Substitutions in an antibody Fv directed at a TusA-like sulfurtransferase

Target, a gammaproteobacterial TusA-like sulfurtransferase (possibly one domain of it): MIETLTCDAELDARGLNCPLPLLKAKMELNRLASGAVLKVIATDAGSQRDFSTFARLSGHTLLHETAESGTYTYWLRKA

Starting Fv: VH: EVQLVESGGGLVQPGGSLRLSCAASEFSISLSSMSWVRQAPGKGLEWVSVIYIFGSTEYADSVKGRFTISRDNSKNTLYLQMNSLRAEDTGVYYCARADSGRFDYWGQGTLVTVSS VL: DIQMTQSPSSLSASVGDRVTITCQASQDVRKFLNWYQQKPGKAPKLLIFDASNLQTGVPSRFSASGSGTDFTFTISSLQPEDIATYYCHQDWEAPWTFGQGTRLEIK

Predicted complex (target, then binder):
Amino acid sequence: MIETLTCDAELDARGLNCPLPLLKAKMELNRLASGAVLKVIATDAGSQRDFSTFARLSGHTLLHETAESGTYTYWLRKA
Amino acid sequence: EVQLVESGGGLVQPGGSLRLSCAASEFSISLSSMSWVRQAPGKGLEWVSVIYIFGSTEYADSVKGRFTISRDNSKNTLYLQMNSLRAEDTGVYYCARADSGRFDYWGQGTLVTVSS
Amino acid sequence: DIQMTQSPSSLSASVGDRVTITCQASQDVRKFLNWYQQKPGKAPKLLIFDASNLQTGVPSRFSASGSGTDFTFTISSLQPEDIATYYCHQDWEAPWTFGQGTRLEIK
């Protein structure tokens, strides 16, 4: 549980419309080593579906997500 | 303005194959998810397939193993390879941009008729 | 798979009437529910996305609400050009699915 709140890199995608938060997150994950955790912050609600689908199909792990007041945060572990 | 133009529909016998194309303009298909949606004559809409921005694909159960969605980013063109066609595959096939899952732009459709 | 059930299947109303169409999902789709209008011989047109957001260029007489499994689409004052078939569509999880459609006619 505590490990899902730590990260090795952070991507600020607030203000970006889908699919840009996902596209940028994919680019950042490509730069990371296996096991590293990327934190992504977004404001487009559609990012919820985008990151859920991406994790399921890519093999990366969505460790945790939060949604509060129009801000959506994701912790993804690189496969 | 965004435009999607389907082509490649026609009459084909059961068991045959057909390849549909969808030429996109005014946006890059490499930056969007793209989908095929079909409609049998007099019937409702049926989602067929999606290719996601990250390259993964998903299919309706009715077409899995027979249809393949793909794209050529350099030609800005989406494809649907349809093999082992059946009479129930008859319908109008629409290409749609599927940003955030919703279909905000649609082509005009191309008719596929599978008949003896 | 998530099944979408629309009600009613068809409906006839007078110009100026308030028209309501419902859509029920077999599983929670959060707010990932869209509404389309399709006129005969034409491609569908997106009217409402993410349960309640009006697509650009769509008249304000169209509205929708809901979340989870129960969704409602409303035309506040029916116009002659609203003759069409209306579809709900969930895009939360593939296979993405449409309702059966509601055919709307003017009396």

The site was largely helical. The heavy chain covered a mostly nonpolar patch that included Leu22, Leu23, Phe54 and Leu57, and reached Arg56. The light chain met Gly46, Gln48 and Arg49, along with Glu65 on a strand.

All structures and changes in binding described here were computed, not measured. Binder residues carry H: or L: for the heavy or light chain, numbered sequentially along each, and residues without a prefix belong to the target. Each design was compared with its parent, the best design up to that point.

Design 1. With H:S33Y introduced, the predicted affinity for the target rose. H:Ser33, in CDR-H1, had made no lasting contact, whereas the tyrosine hydrogen-bonded to Asp50, probably because its ring carried a hydroxyl far enough to reach the carboxylate. Nearby, H:Ile53 gained Leu22 and H:Phe54 gained Leu23, while H:Phe54 and H:Glu58 stopped touching Leu57. This design became the parent.

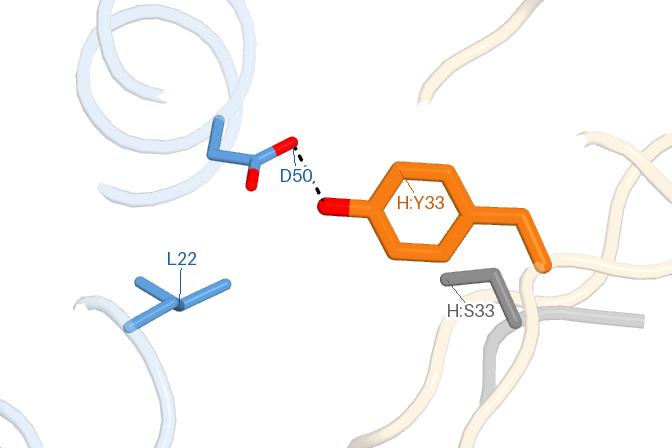
H:S33Y with target Leu22 and Asp50, showing the old side chain in gray, the new one in orange and target residues in blue. Dashes in these pictures mark polar contacts in a single prediction; the discussion ignores those that don't recur across predictions.

Design 2. H:F54P was predicted to give a far worse binder. In CDR-H2, H:Phe54 had rested against Leu22, Leu23, Lys26 and the target's Phe54. Proline only grazed Lys26, and the neighboring H:Ile53 lost both leucines. The aromatic ring appeared to be the main cover for this nonpolar patch, and proline may also have distorted the loop. The parent was kept.

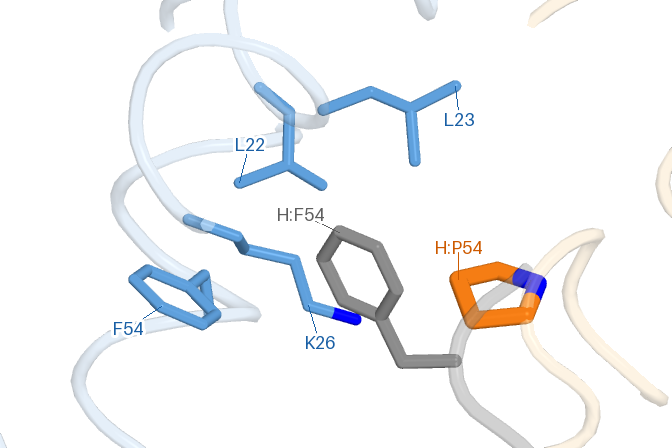
H:F54P with target Leu22, Leu23, Lys26 and Phe54.

Design 3. H:F54D + L:F32Q + L:E93Y rendered the binder far less potent at binding in the prediction. No reliable placement on the target emerged, so the new contacts could not be read. The design had removed the H:Phe54 ring from the leucine patch and the L:Phe32 ring from Ala45, Gly46, Gln48 and Arg49, whereas L:Glu93 had held no regular contact. Making both rings polar was a plausible cause, but the effects could not be separated, and none of the substitutions was retained.

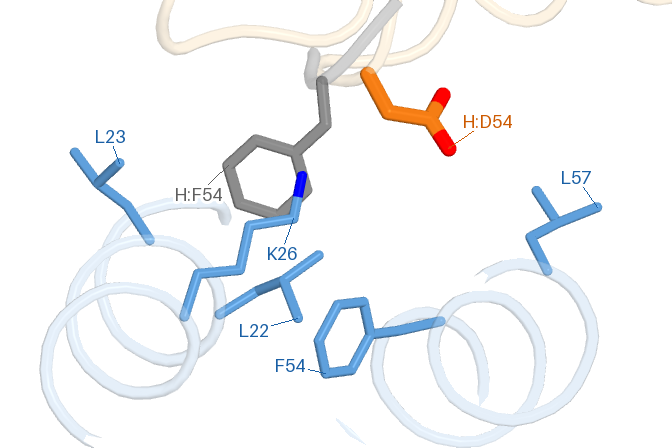
H:F54D with target Leu22, Leu23, Lys26, Phe54 and Leu57.

Design 4. The H:Y33F variant was predicted to bind more loosely than the parent. Phenylalanine still lay against Asp50 but had no hydroxyl to donate to it. H:Phe54 traded Leu23 for Leu57, H:Glu58 regained Leu57, and L:Asp91 lost its backbone hydrogen bond to Arg49. The comparison suggested that tyrosine's advantage depended on the hydroxyl and that bulk alone could not match it. H:Tyr33 stayed.

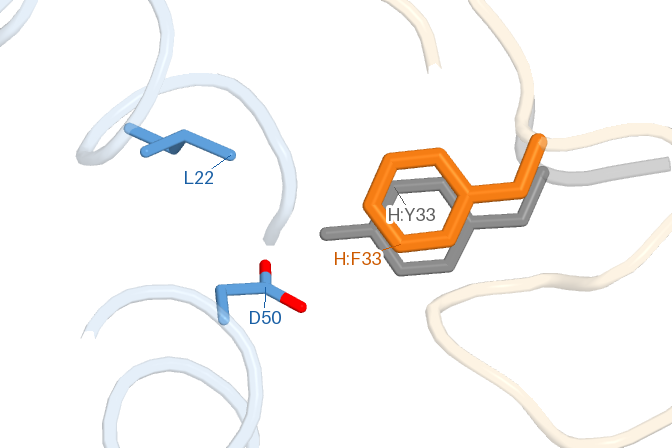
H:Y33F with target Leu22 and Asp50.

Design 5. With H:S100A introduced, the computed affinity fell. H:Ser100, in CDR-H3, had hydrogen-bonded to Arg49 through both backbone and side chain. Alanine preserved only the backbone bond, and an added contact between H:Glu58 and Leu57 did not compensate. A polar side chain seemed useful beside this charged part of the target, and serine was kept.

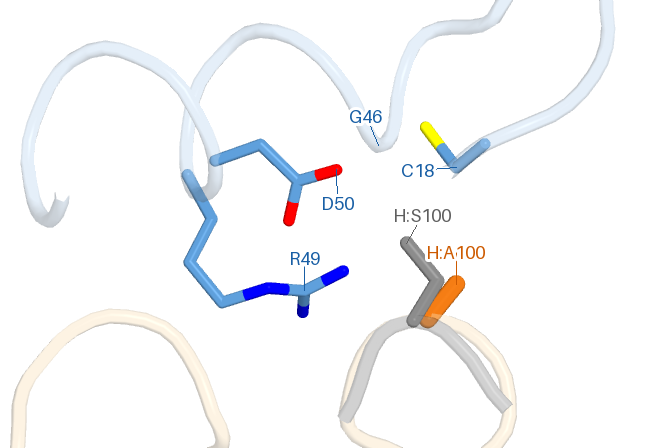
H:S100A with target Cys18, Gly46, Arg49 and Asp50.

Design 6. H:Y33E probably made a worse binder, according to the prediction. Glutamate formed a salt bridge with Arg49, but it also put a negative charge next to Asp50, where tyrosine had supplied a hydrogen bond. H:Ser100 and L:Asp91 both lost their backbone bonds to Arg49, and the contacts with Leu23 and Leu57 shifted as in design 4. Repulsion and the lost bonds likely outweighed the new ion pair. The parent was unchanged.

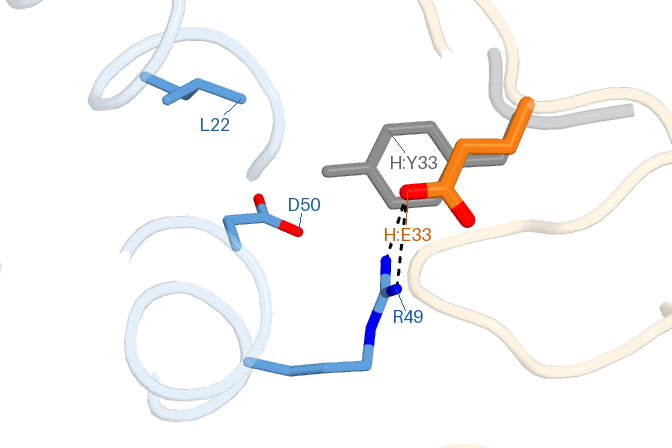
H:Y33E with target Leu22, Arg49 and Asp50.

Design 7. L:W92F left the binder less potent in the modelled binding. The indole of L:Trp92, in CDR-L3, had lain along Gln48 and Arg49. The smaller phenyl ring only brushed Arg49, and L:Phe32 lost touch with Gly46. Long polar side chains can lie against a broad aromatic face, and phenylalanine apparently offered too little of one. Tryptophan was retained.

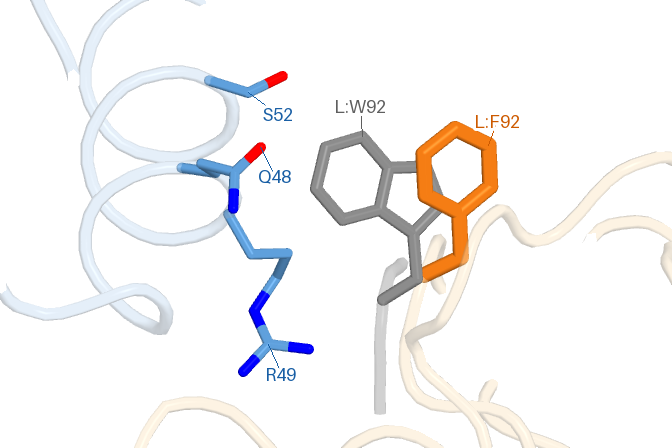
L:W92F with target Gln48, Arg49 and Ser52.

Design 8. The L:F32P variant was expected to bind far more loosely than the parent. L:Phe32, in CDR-L1, had covered Ala45, Gly46, Gln48 and Arg49, where the small alanine and glycine presumably let a flat ring approach the helix closely. With proline, the complex could not be modelled with confidence. Either the missing ring or a strained loop could have been responsible, and the substitution was dropped.

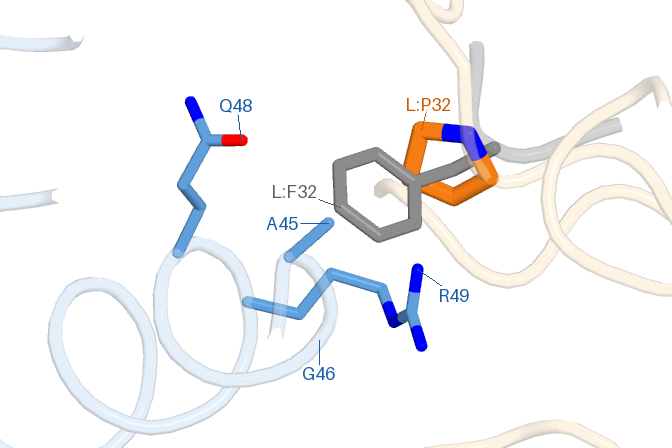
L:F32P with target Ala45, Gly46, Gln48 and Arg49.

Design 9. With H:E58I introduced, the predicted affinity fell sharply. H:Glu58, in CDR-H2, had formed a salt bridge with Arg56. Isoleucine leaned on Leu57 instead, and H:Ile53 lost Leu22. A nonpolar contact seemed a poor exchange for the charge pair, even this close to the leucine patch. The parent was kept.

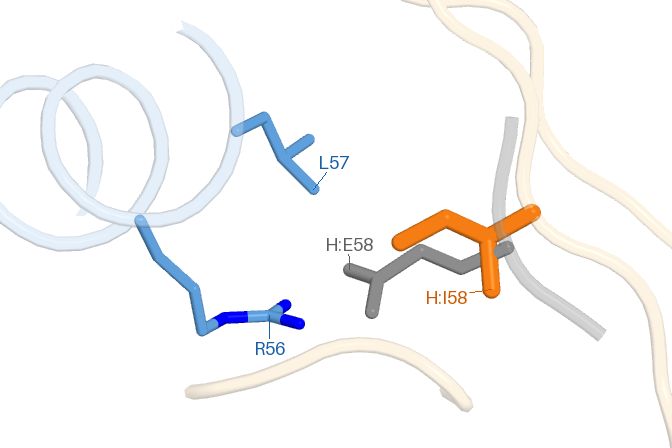
H:E58I with target Arg56 and Leu57.

Design 10. H:S56E was predicted to give a better binder. Both serine and glutamate at this CDR-H2 position touched Leu57, and no new bond appeared, so the contacts did not explain the gain. This design, carrying H:S33Y + H:S56E, became the parent.

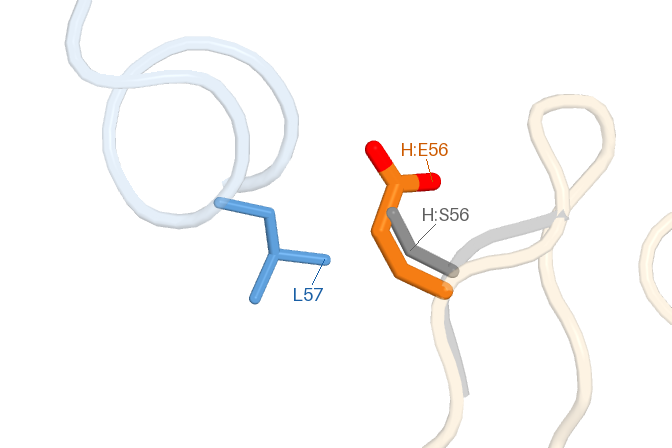
H:S56E with target Leu57.

Design 11. H:S100H left the predicted potency of binding about the same. In this comparison serine showed only its backbone bond to Arg49. Histidine kept that bond, lay against Cys18 and Gly46, and hydrogen-bonded to Asp44, Asp50 and the Gly46 backbone, while L:Trp92 lost a contact with Ser52. The cost of stripping water from these polar groups may have offset the new bonds. Together with design 5, this suggested that the position preferred a side chain capable of hydrogen bonding but gained little from a larger one. Serine stayed.

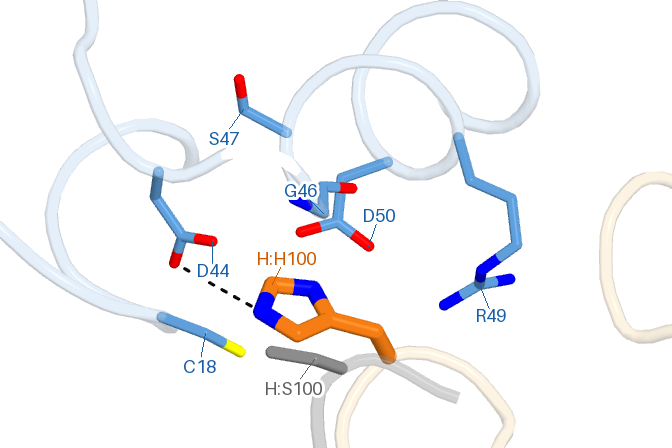
H:S100H with target Cys18, Asp44, Gly46, Ser47, Arg49 and Asp50.

Design 12. The H:E58G variant was computed to bind more loosely than the parent. Glycine gave up the salt bridge with Arg56 and made no persistent contact in its place. Since both glycine and isoleucine fared worse than glutamate, the missing negative charge was the likeliest common cause. The substitution was not carried forward.

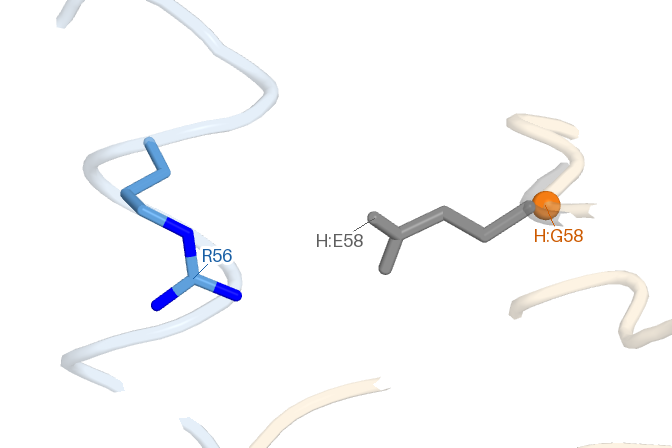
H:E58G with target Arg56.

Design 13. With H:E56W introduced, the modelled affinity held roughly steady. Glutamate had touched only Leu57, whereas tryptophan also spread over the target's Phe54 and Ser58. The position evidently had room for very different side chains, but the wider contact brought no clear benefit. H:Glu56 was kept.

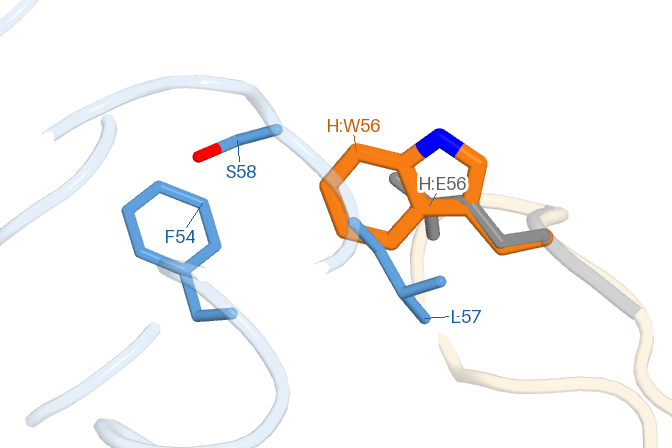
H:E56W with target Phe54, Leu57 and Ser58.

Design 14. L:R30Y was predicted to make a far worse binder. L:Arg30, in CDR-L1, had hydrogen-bonded to Gln48 and formed a salt bridge with Glu65. Tyrosine engaged neither, and L:Trp92 lost Ser52. Arginine's long, positively charged side chain probably anchored this edge of the site in a way that a neutral ring could not. The parent stood.

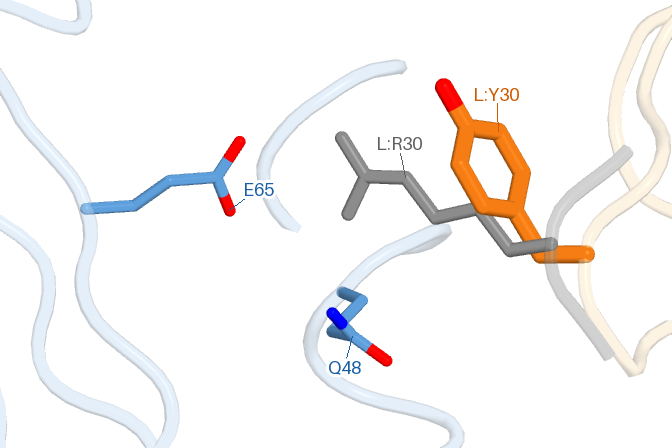
L:R30Y with target Gln48 and Glu65.

Design 15. H:E58D + L:K31I + L:L33V rendered the binder more potent in the predicted binding. The shorter H:Asp58 preserved the salt bridge with Arg56. In CDR-L1, neither L:Lys31 nor L:Leu33 had engaged the target consistently; L:Ile31 now just reached Ala45, and L:Val33 remained out of contact. Around Arg49, L:Asp50 in CDR-L2 gained a salt bridge and L:Asp91 added close packing, while H:Ser100 lost its backbone bond. A better fit around that arginine may have helped, but no single substitution could be credited. All three were carried into the new parent.

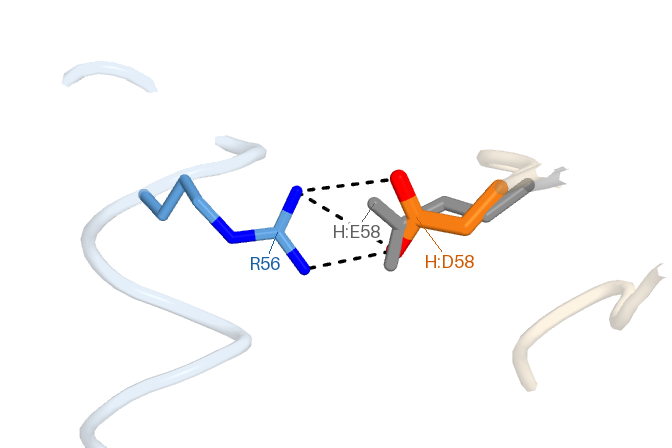
H:E58D with target Arg56.

Design 16. The H:Y52N variant was predicted to bind far more loosely than the parent. H:Tyr52, in CDR-H2, had lain across Thr53 and Leu57, and asparagine reached only Leu57. H:Tyr33 lost its bond to Asp50 and H:Ile53 lost Leu22, while new contacts of H:Glu56 with Ser58 and H:Asp58 with Leu57 did not compensate. The ring probably both covered the helix and held its neighbors in position. The substitution was discarded.

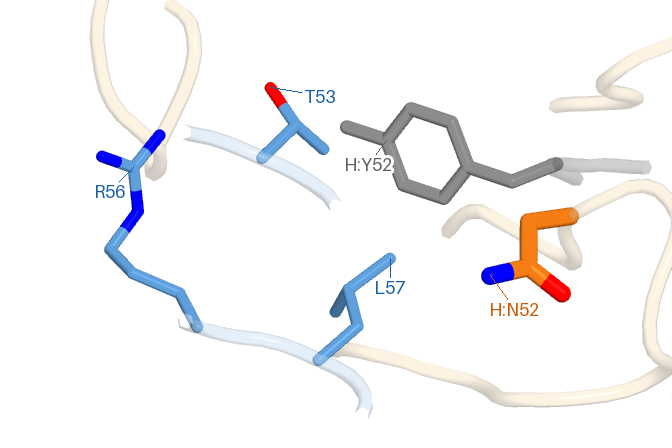
H:Y52N with target Thr53, Arg56 and Leu57.

The best overall was design 15, carrying H:S33Y + H:S56E + H:E58D + L:K31I + L:L33V. It was predicted to bind far better than the starting Fv, with a confidently modelled interface.

Final Fv: VH: EVQLVESGGGLVQPGGSLRLSCAASEFSISLSYMSWVRQAPGKGLEWVSVIYIFGETDYADSVKGRFTISRDNSKNTLYLQMNSLRAEDTGVYYCARADSGRFDYWGQGTLVTVSS VL: DIQMTQSPSSLSASVGDRVTITCQASQDVRIFVNWYQQKPGKAPKLLIFDASNLQTGVPSRFSASGSGTDFTFTISSLQPEDIATYYCHQDWEAPWTFGQGTRLEIK

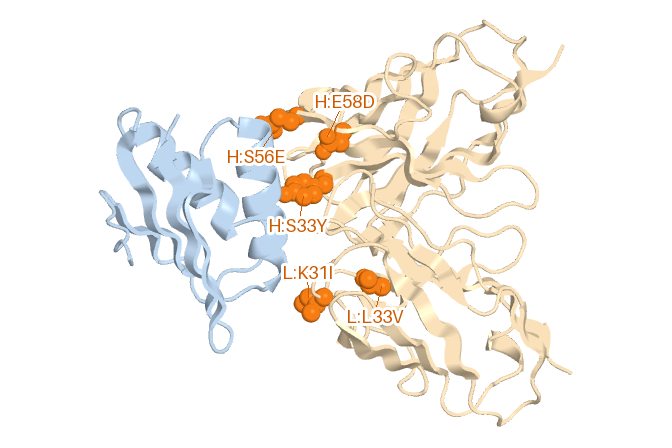
The whole final complex, with the target in pale blue, the binder in pale orange and the side chains that differ from the start as orange spheres.

Taken together, the predictions favored large aromatic side chains on both halves of the site. H:Phe54, supported by H:Ile53, covered the patch around Leu22 and Leu23, H:Tyr52 lay over Thr53 and Leu57, and L:Phe32 and L:Trp92 flanked Gln48 and Arg49. They also favored matched polar partners: a tyrosine hydroxyl at H:33 for Asp50, an acid at H:58 for Arg56, arginine at L:30 for Gln48 and Glu65, and a hydrogen-bonding side chain at H:100. In the final model, L:Asp50 and L:Asp91 both paired with Arg49, although the like charge of H:Arg102 lay close by. H:56 did equally well with glutamate or tryptophan, and extra contacts there or at H:100 brought no clear predicted gain. The changes to avoid, by these predictions, were shrinking the aromatic rings or replacing them with proline, removing the charge at H:58 or L:30, stripping the hydroxyl from H:33 or H:100, and placing an acid at H:33 beside the target's Asp50.